Target, a LysR family transcriptional regulator from Gammaproteobacteria (possibly a single domain of it): MQHELSAISIFVTVVEAGSFVKAAEQLHLTRSAISKNIARLEDQLGVALFKRTTRSLSMTDEGALFYEHSRRALSEISVHDKFHRTLILSGFCLLKIAKIS
Starting binder, a minibinder of 90 residues: SHAFLYMIFQILEEVKPSSSFLKESRRKIFKLALKAGLEPSEEVRNLIKKAVILFIQVNQTKEGSKKAKKLEKKLKKTLKKLKKAIKKEQ

This is the structural model for those sequences.
Amino acid sequence: MQHELSAISIFVTVVEAGSFVKAAEQLHLTRSAISKNIARLEDQLGVALFKRTTRSLSMTDEGALFYEHSRRALSEISVHDKFHRTLILSGFCLLKIAKIS
Amino acid sequence: SHAFLYMIFQILEEVKPSSSFLKESRRKIFKLALKAGLEPSEEVRNLIKKAVILFIQVNQTKEGSKKAKKLEKKLKKTLKKLKKAIKKEQ
């Protein structure tokens, strides 16, 4: 199974880099690929993470909260990230979801 | 643990909702989980897990069936309980 960077990880990189262009350089992706992944994430979650009308990069309230949750989680779970991602990507076992601590 | 909500967010991203009800339900779960804060109580965590489980069960059930309607009702009730629990803790 070939894995791309998760859309959530791409989102965090965009926020920390301060621009789509800089994030694209850091991740070795096109600006279009960055934008496509962010749009997909926003569509799947049903919320906008960035404001569309500003000249500078600006997060929505939901974006700021999501970033804070994601940043804190990524700093904590690096050792176990592989197991959690495999569980999510391979399917949705209801018993395993109930056991998320 | 901050890993709990990150795992919930990844599950919500991966599931493809089969109806407009489920798209709206995913949005509500996501927004409530964000409001729950970085270290939600055991009660709030359990309600989030129950909501996610119900969301997946509805998504796996034939749209419009009696079973789906019963599960949708449970999901709505669970989301109301979750919202109340979060407000109590703020």

LysR family proteins are bacterial transcription factors that bind DNA through a helix-turn-helix domain. The site studied here was largely helical. Its greasy surface included the target's Ile8, Leu41, Leu45, Leu65, Phe66, Ala73, Leu74, Ile77, Leu94 and Ile97, with Val47 and Ile100 contributed by loops. Charged and polar groups bordered it, among them Glu62, Glu68, His69, Arg72 and Glu76. Three binder helices covered this surface: the first ran across its middle, the second lay near Gln44 to Val47 and Phe66, and the third approached Leu94 to Ile100. Structures were modelled, and whether a swap strengthened, weakened or preserved binding was likewise decided by computation, not by experiment. Each round altered the parent, meaning the best design up to that point.

The first round tested p.Phe9Tyr in the binder's first helix. In the parent, Phe9 lay against the target's Phe66 and His69. The swap came out behind in the prediction, and Phe9 stayed in the parent. The model could not place Tyr9 with any certainty. Tyrosine keeps the aromatic ring but adds a polar hydroxyl, which probably suited this largely greasy contact less well.

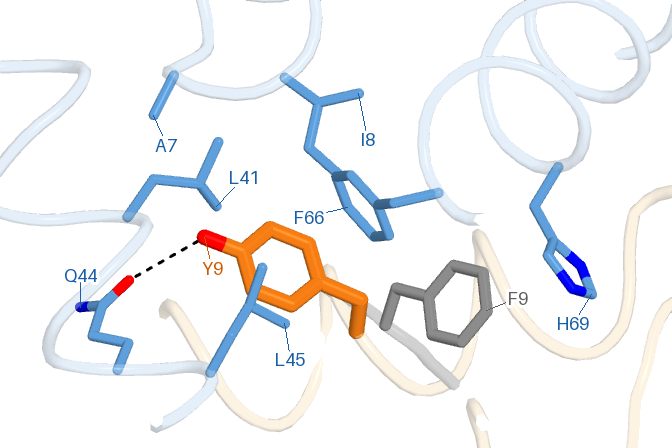
Close-up of p.Phe9Tyr, with the old side chain in gray, the new one in orange and target residues, including Phe66 and His69, in blue. Throughout, dashed lines are the polar contacts of just the one model drawn; the text follows the consensus of the predictions, so the two can differ.

Next came p.Glu13Val, one helical turn further along. Glu13 formed a salt bridge with the target's Arg40 and also touched Leu41. The swap was computed to be favorable, so Val13 entered the parent. The salt bridge was gone, as was a backbone hydrogen bond from His2 to Glu76, but Val13 now met both Leu41 and Leu45. A likely reason is that a nonpolar side chain matched these two leucines better than a charged one.

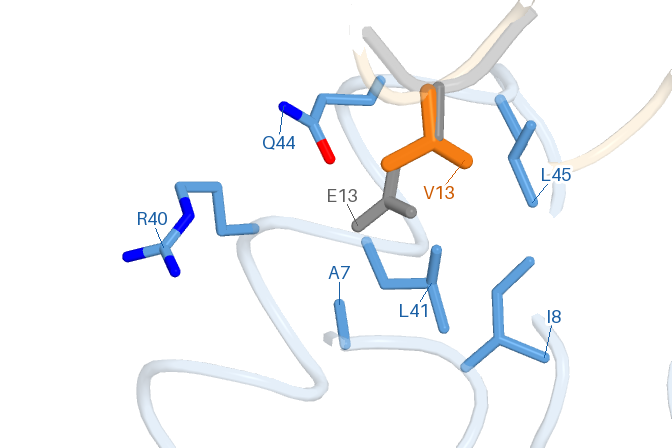
Close-up of p.Glu13Val beside the target's Arg40, Leu41 and Leu45.

The following round combined p.Arg26Trp, p.Phe30His and p.Lys49Tyr. The side chain of Arg26 hydrogen-bonded to the backbone of Gln44, Phe30 rested on Leu45, Val47 and Phe66, and the side chain of Lys49 hydrogen-bonded to the backbone of Ala98 and Ile100. Together the swaps were strongly disfavored by the calculation, and the parent was kept. None of the three new side chains had a well-defined position. The set removed two positive charges and a large greasy contact, a plausible source of the loss, though the round could not apportion it.

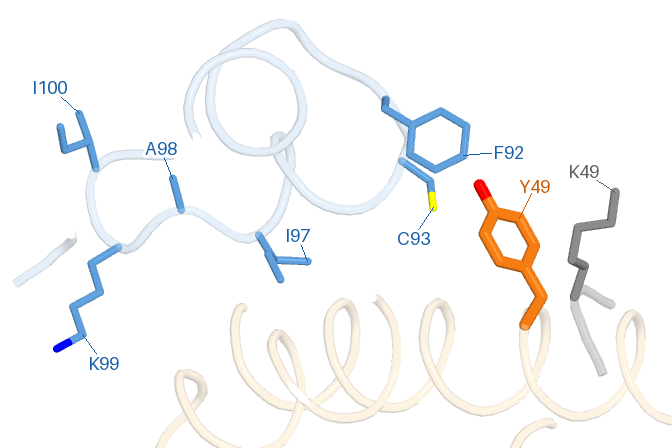
Close-up of p.Lys49Tyr near the target's Ala98 and Ile100.

Another triple followed: p.Met7Val, p.Gln10His and p.Phe30Ile. Met7 touched the target's Phe83 and Ile100, Gln10 lay by Ile8 and His84, and Phe30 again covered Leu45, Val47 and Phe66. Predicted affinity decreased greatly, leaving the parent unchanged. Once more, no new side chain was placed with confidence. Valine and isoleucine are smaller than the methionine and phenylalanine they replaced, so lost greasy contact may have contributed, but the three effects could not be separated.

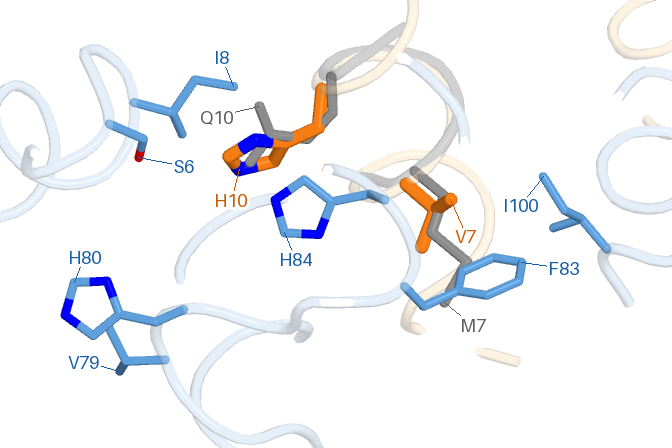
Close-up of p.Gln10His and p.Met7Val near the target's Ile8, Phe83, His84 and Ile100.

Position 30 was then examined alone, with p.Phe30Met. The parent's Phe30 still bridged the target's Leu45, Val47 and Phe66. The single swap came out far behind in the prediction, and Phe30 was retained. Met30 kept only the contact with Leu45. Methionine is greasy but has no aromatic ring, and the loss of that broad, flat group probably explains much of the result.

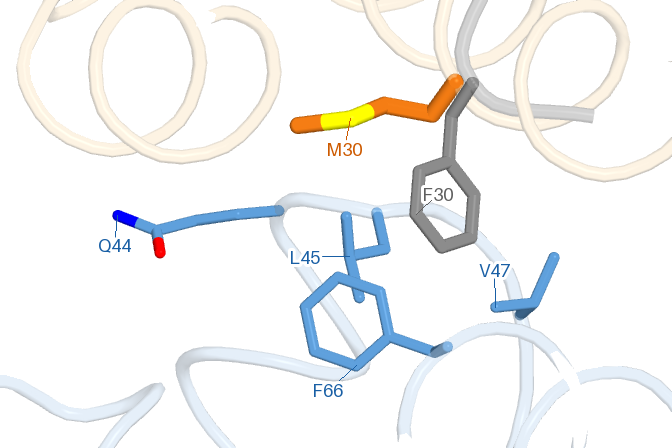
Close-up of p.Phe30Met near the target's Leu45, Val47 and Phe66.

The next round joined p.Ile11Met, p.Lys31Glu and p.Leu38Met. Ile11 touched the target's Leu87, Phe92 and Ile97, Lys31 lay on Val47, and Leu38 met Glu68, His69 and Arg72. The combination was computed to be highly unfavorable and was not carried forward. Met11 kept only Ile97 and Glu31 made just a marginal contact with Val47, whereas Met38 held all its old partners. Contacts from the binder's Ile53 and Gln57 were also lost. Reduced greasy contact around position 11 may have played a part, but no swap was isolated.

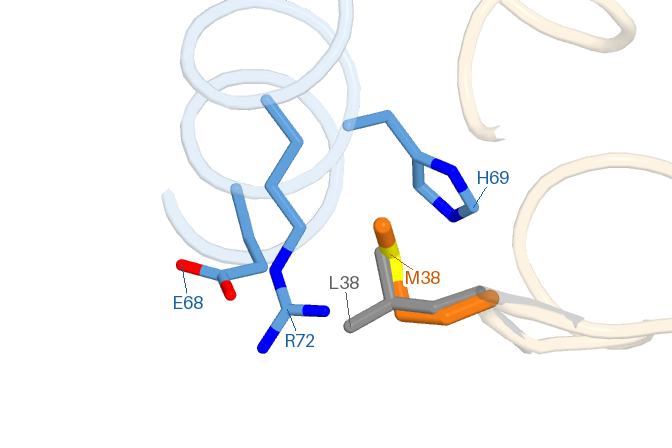
Close-up of p.Leu38Met beside the target's Glu68, His69 and Arg72.

A paired round brought p.Ala3Val and p.Val13Leu. Ala3 only grazed the target's Ala73 and Glu76, while Val13 sat against Leu41 and Leu45. The pair was favored by the calculation, and both swaps joined the parent. Val3 now made firm contact with Ala73 and Glu76, and Leu13 reached Ile8, Leu41, Gln44 and Leu45. Larger greasy side chains probably covered more of the surface at both places, though the share of each is unknown. Arg27 also gained contacts, while His2 lost its hydrogen bond to Arg72.

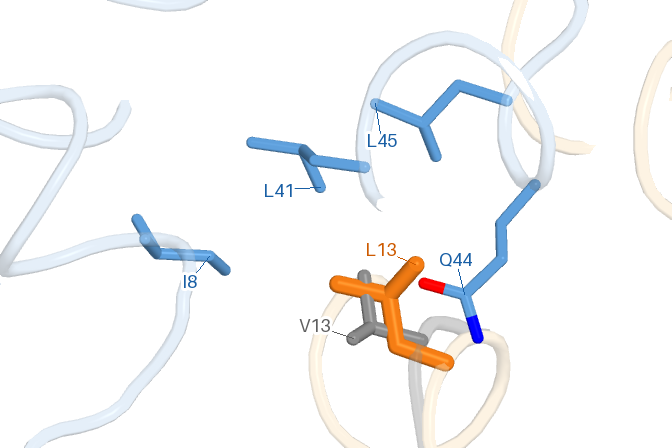
Close-up of p.Val13Leu near the target's Ile8, Leu41, Gln44 and Leu45.

The pair p.Gln10Glu and p.Ile11Val was tried next. Gln10 touched the target's Ile8, and Ile11 touched Phe92. Predicted affinity held about level, and the parent was left as it was. Glu10 kept Ile8 and gained a hydrogen bond to Ser6, while Val11 exchanged Phe92 for Leu94. Elsewhere, Lys49 lost its hydrogen bond to the backbone of Ala98. These gains and losses may have offset one another.

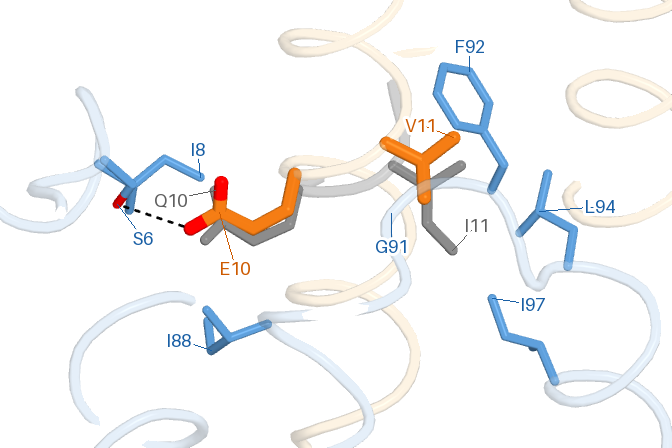
Close-up of p.Gln10Glu and p.Ile11Val near the target's Ser6, Ile8, Phe92 and Leu94.

In the round after that, p.Phe4Tyr was paired with p.Leu38Trp. Phe4 lay on the target's Ile100, and Leu38 on Glu68, His69 and Arg72. The double swap fell far behind in the prediction, so Phe4 and Leu38 both remained. Neither new side chain settled into a dependable position. Tryptophan is much bulkier than leucine, and tyrosine more polar than phenylalanine; either change could have hurt, and the round did not distinguish them.

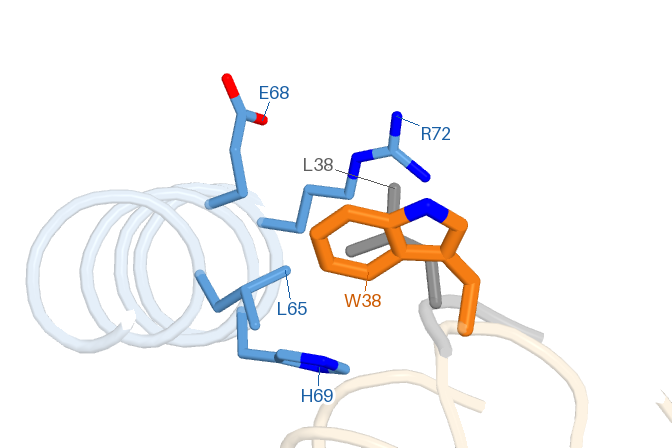
Close-up of p.Leu38Trp near the target's Glu68, His69 and Arg72.

The second helix was revisited with p.Leu34Ile. Leu34 touched the target's Leu65 and Phe66. The swap was disfavored by the calculation, and Leu34 stayed. Yet Ile34 touched Glu62 and His69 as well as Leu65 and Phe66, and its backbone hydrogen-bonded to His69. The contacts therefore do not explain the result.

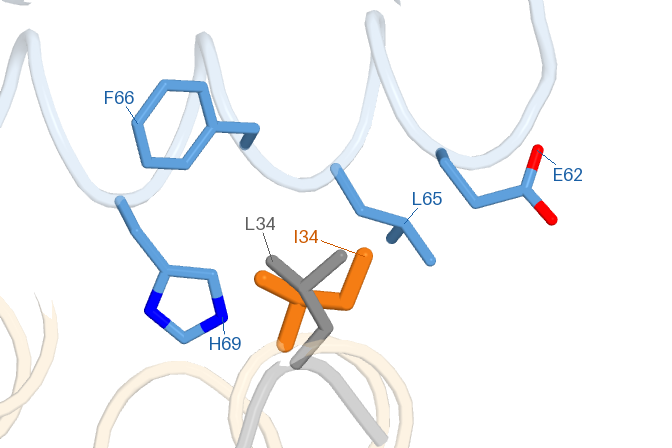
Close-up of p.Leu34Ile near the target's Glu62, Leu65, Phe66 and His69.

Then p.Arg45Leu was made in the third helix, where Arg45 made only slight contact with the target's Ser101. Predicted affinity decreased, and the arginine was kept. Leu45 had no steady contact with the target, and Lys49 lost its contacts with Ala98, although Gln10 gained a hydrogen bond to Ser6. The swap removed a positive charge, which may have mattered, but no contact of Arg45 itself shows how.

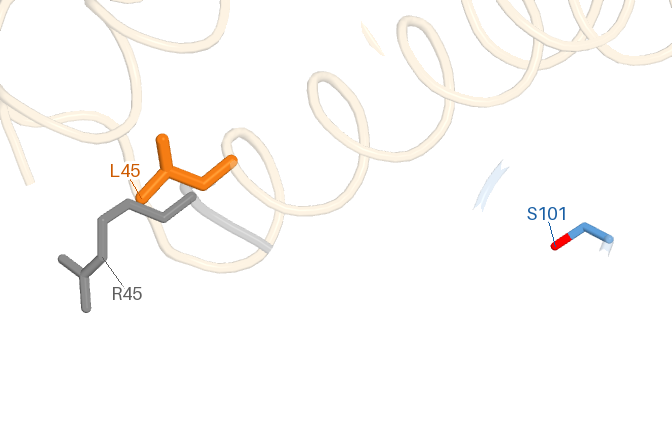
Close-up of p.Arg45Leu near the target's Ser101.

The same position received p.Arg45Ile, again replacing an arginine that scarcely reached Ser101. This swap, too, was computed to be unfavorable and was set aside. Ile45 found no lasting partner on the target. His2 regained a hydrogen bond to Arg72, but Lys49 lost the one to the backbone of Ala98. Here as well, the missing positive charge is a possible cause that the contacts cannot confirm.

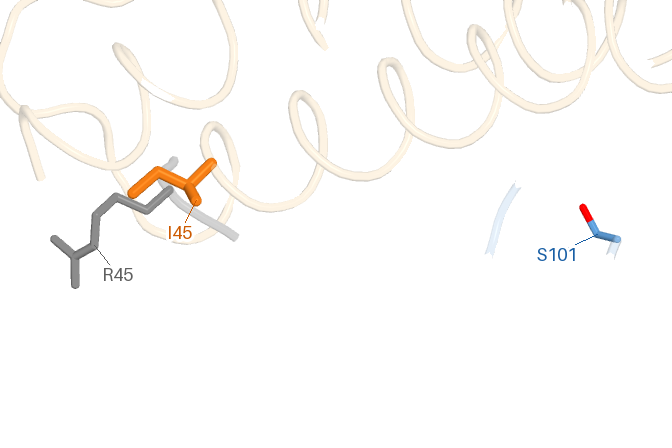
Close-up of p.Arg45Ile near the target's Ser101.

Position 9 came up again with p.Phe9Val. The parent's Phe9 still lay on the target's Phe66 and His69. The swap came out ahead in the prediction, and Val9 was carried forward. It kept Phe66, gave up His69 and gained Ile8; Leu34 also picked up Glu62, while Arg27 lost two contacts. A compact, wholly nonpolar side chain seems to have suited this spot.

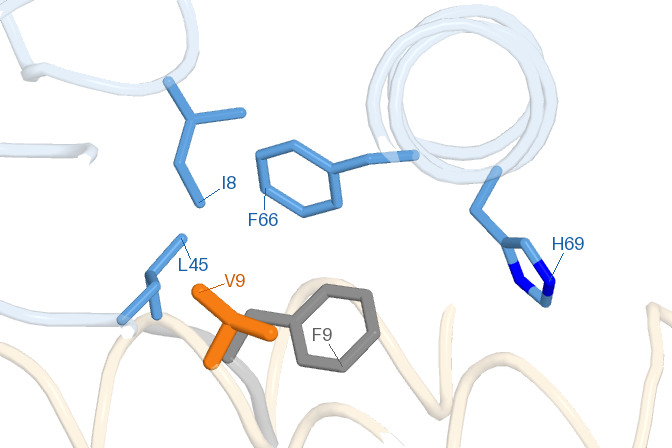
Close-up of p.Phe9Val near the target's Ile8, Phe66 and His69.

A further pair combined p.His2Leu and p.Leu5Phe. His2 made only light contact with the target's Ala73 and Glu76, and Leu5 rested on His69. The calculation showed essentially no change, and neither swap was adopted. Leu2 remained loosely held, whereas Phe5 touched Phe66 in addition to His69. The larger aromatic group probably explains that extra contact, but Leu38 lost Glu68 and the pair brought no clear net gain.

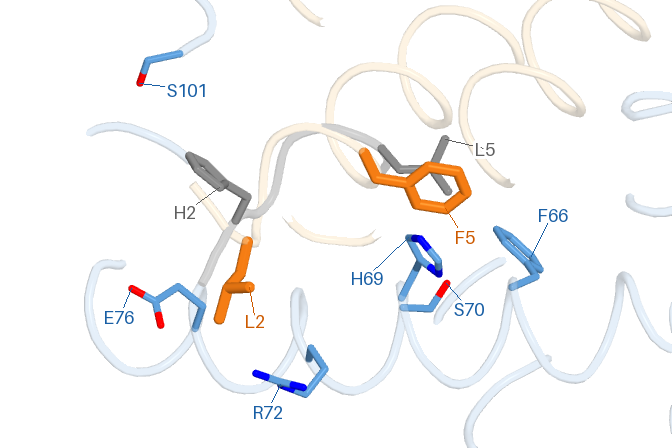
Close-up of p.His2Leu and p.Leu5Phe near the target's Phe66, His69, Arg72 and Glu76.

Position 5 was next tested by itself, with p.Leu5Ile. Leu5 touched the target's His69. Predicted affinity was nearly the same, and the parent kept its leucine. Ile5 still touched His69, and the backbone of Leu34 gained a hydrogen bond to that residue. Leucine and isoleucine are similar in size and equally nonpolar, which fits the small effect.

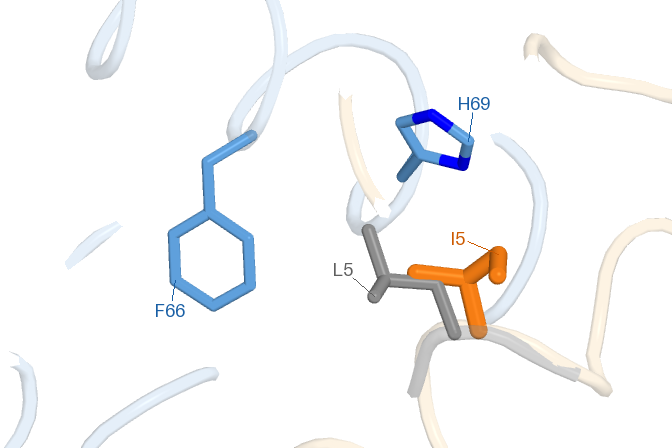
Close-up of p.Leu5Ile near the target's Phe66 and His69.

The next round united p.Leu5Ile, p.Leu34Ile and p.Ile53Asp. Leu5 touched the target's His69, Leu34 touched Glu62, Leu65 and Phe66, and Ile53 touched Leu94, Ile97 and Ala98. Together they were favored by the calculation, and all three entered the parent. Ile5 kept His69; Ile34 added His69, including a hydrogen bond from its backbone. Asp53 had no steady target contact, and Lys49 lost Ala98. p.Leu5Ile alone had changed little, and p.Leu34Ile alone had fallen behind when Phe9 was still present. The contacts do not settle whether the gain came from Asp53, from the new setting of Ile34 or from the combination.

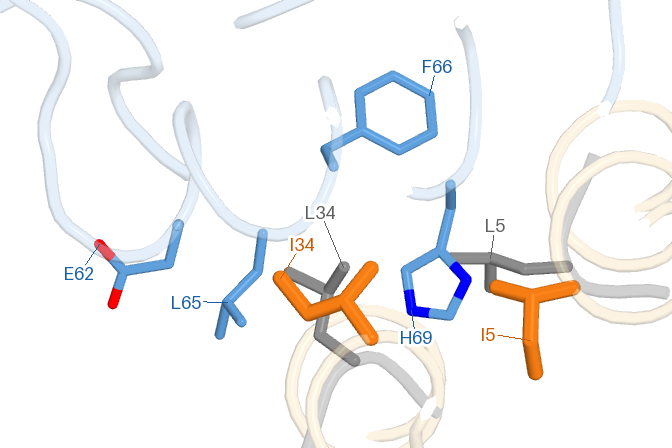
Close-up of p.Leu34Ile and p.Leu5Ile near the target's Glu62, Leu65, Phe66 and His69.

Another round paired p.Val3Ile with p.Ser25Ala. Val3 touched the target's Ala73, Glu76 and Ile77, while Ser25 had no steady target contact. The two swaps left predicted affinity about where it was, and the parent stood. Ile3 held the same three residues, and Ala25 remained without a partner. Met7 gained Ile88, but Ser1 lost its hydrogen bond to Glu76 and Ile11 lost Ile97. One more carbon at position 3 evidently added no new contact there.

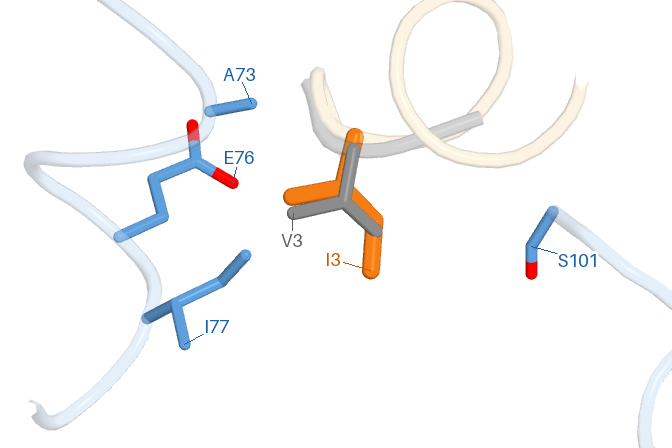
Close-up of p.Val3Ile near the target's Ala73, Glu76 and Ile77.

The best design overall was therefore the parent carrying Val3, Ile5, Val9, Leu13, Ile34 and Asp53, which was predicted to bind far better than the starting binder: SHVFIYMIVQILLEVKPSSSFLKESRRKIFKLAIKAGLEPSEEVRNLIKKAVDLFIQVNQTKEGSKKAKKLEKKLKKTLKKLKKAIKKEQ

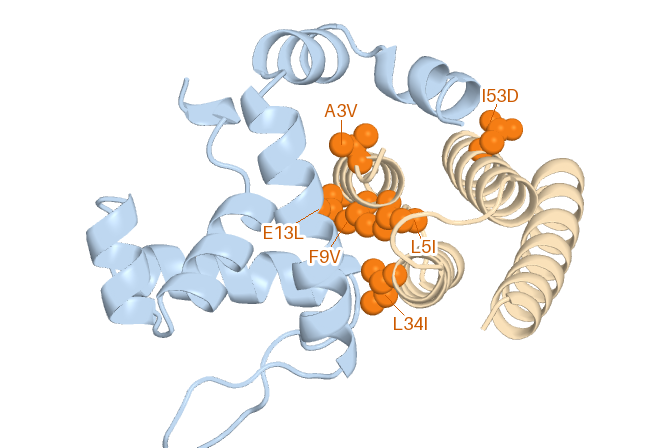
The whole complex, with the target in pale blue, the binder in pale orange and the side chains that differ from the start shown as orange spheres.

Taken together, the predictions favored a binder whose first helix offered nonpolar side chains to the target's greasy centre. At position 13, valine outdid glutamate on its own, and leucine was then favored alongside Val3; both suited Leu41 and Leu45. Position 9 favored compact valine over phenylalanine, and tyrosine did worse. Position 3 accepted valine or isoleucine against Ala73, Glu76 and Ile77, and position 5 tolerated leucine or isoleucine beside His69.

In the second helix, Phe30 looked most demanding. Methionine alone was heavily disfavored there, and histidine and isoleucine appeared only in combinations that did badly. An aromatic, nonpolar side chain is thus the safest choice against Leu45, Val47 and Phe66. Leu38 is also worth keeping near Glu68, His69 and Arg72, although methionine and tryptophan were never tested there alone. At position 34, isoleucine seemed to depend on its surroundings.

Polar contacts at the edges also deserved care. Arg26 and Lys49 reached the target's backbone, and replacing both along with Phe30 was costly, though their separate shares are unknown. Arg45 was better left in place than exchanged for leucine or isoleucine, despite its slight contact. Asp53 was accepted only as part of a favorable trio, so it is no general case for acid in the third helix. The predictions advise against adding polarity at position 9, shrinking or losing the aromatic group at position 30, and judging a swap by its number of contacts alone.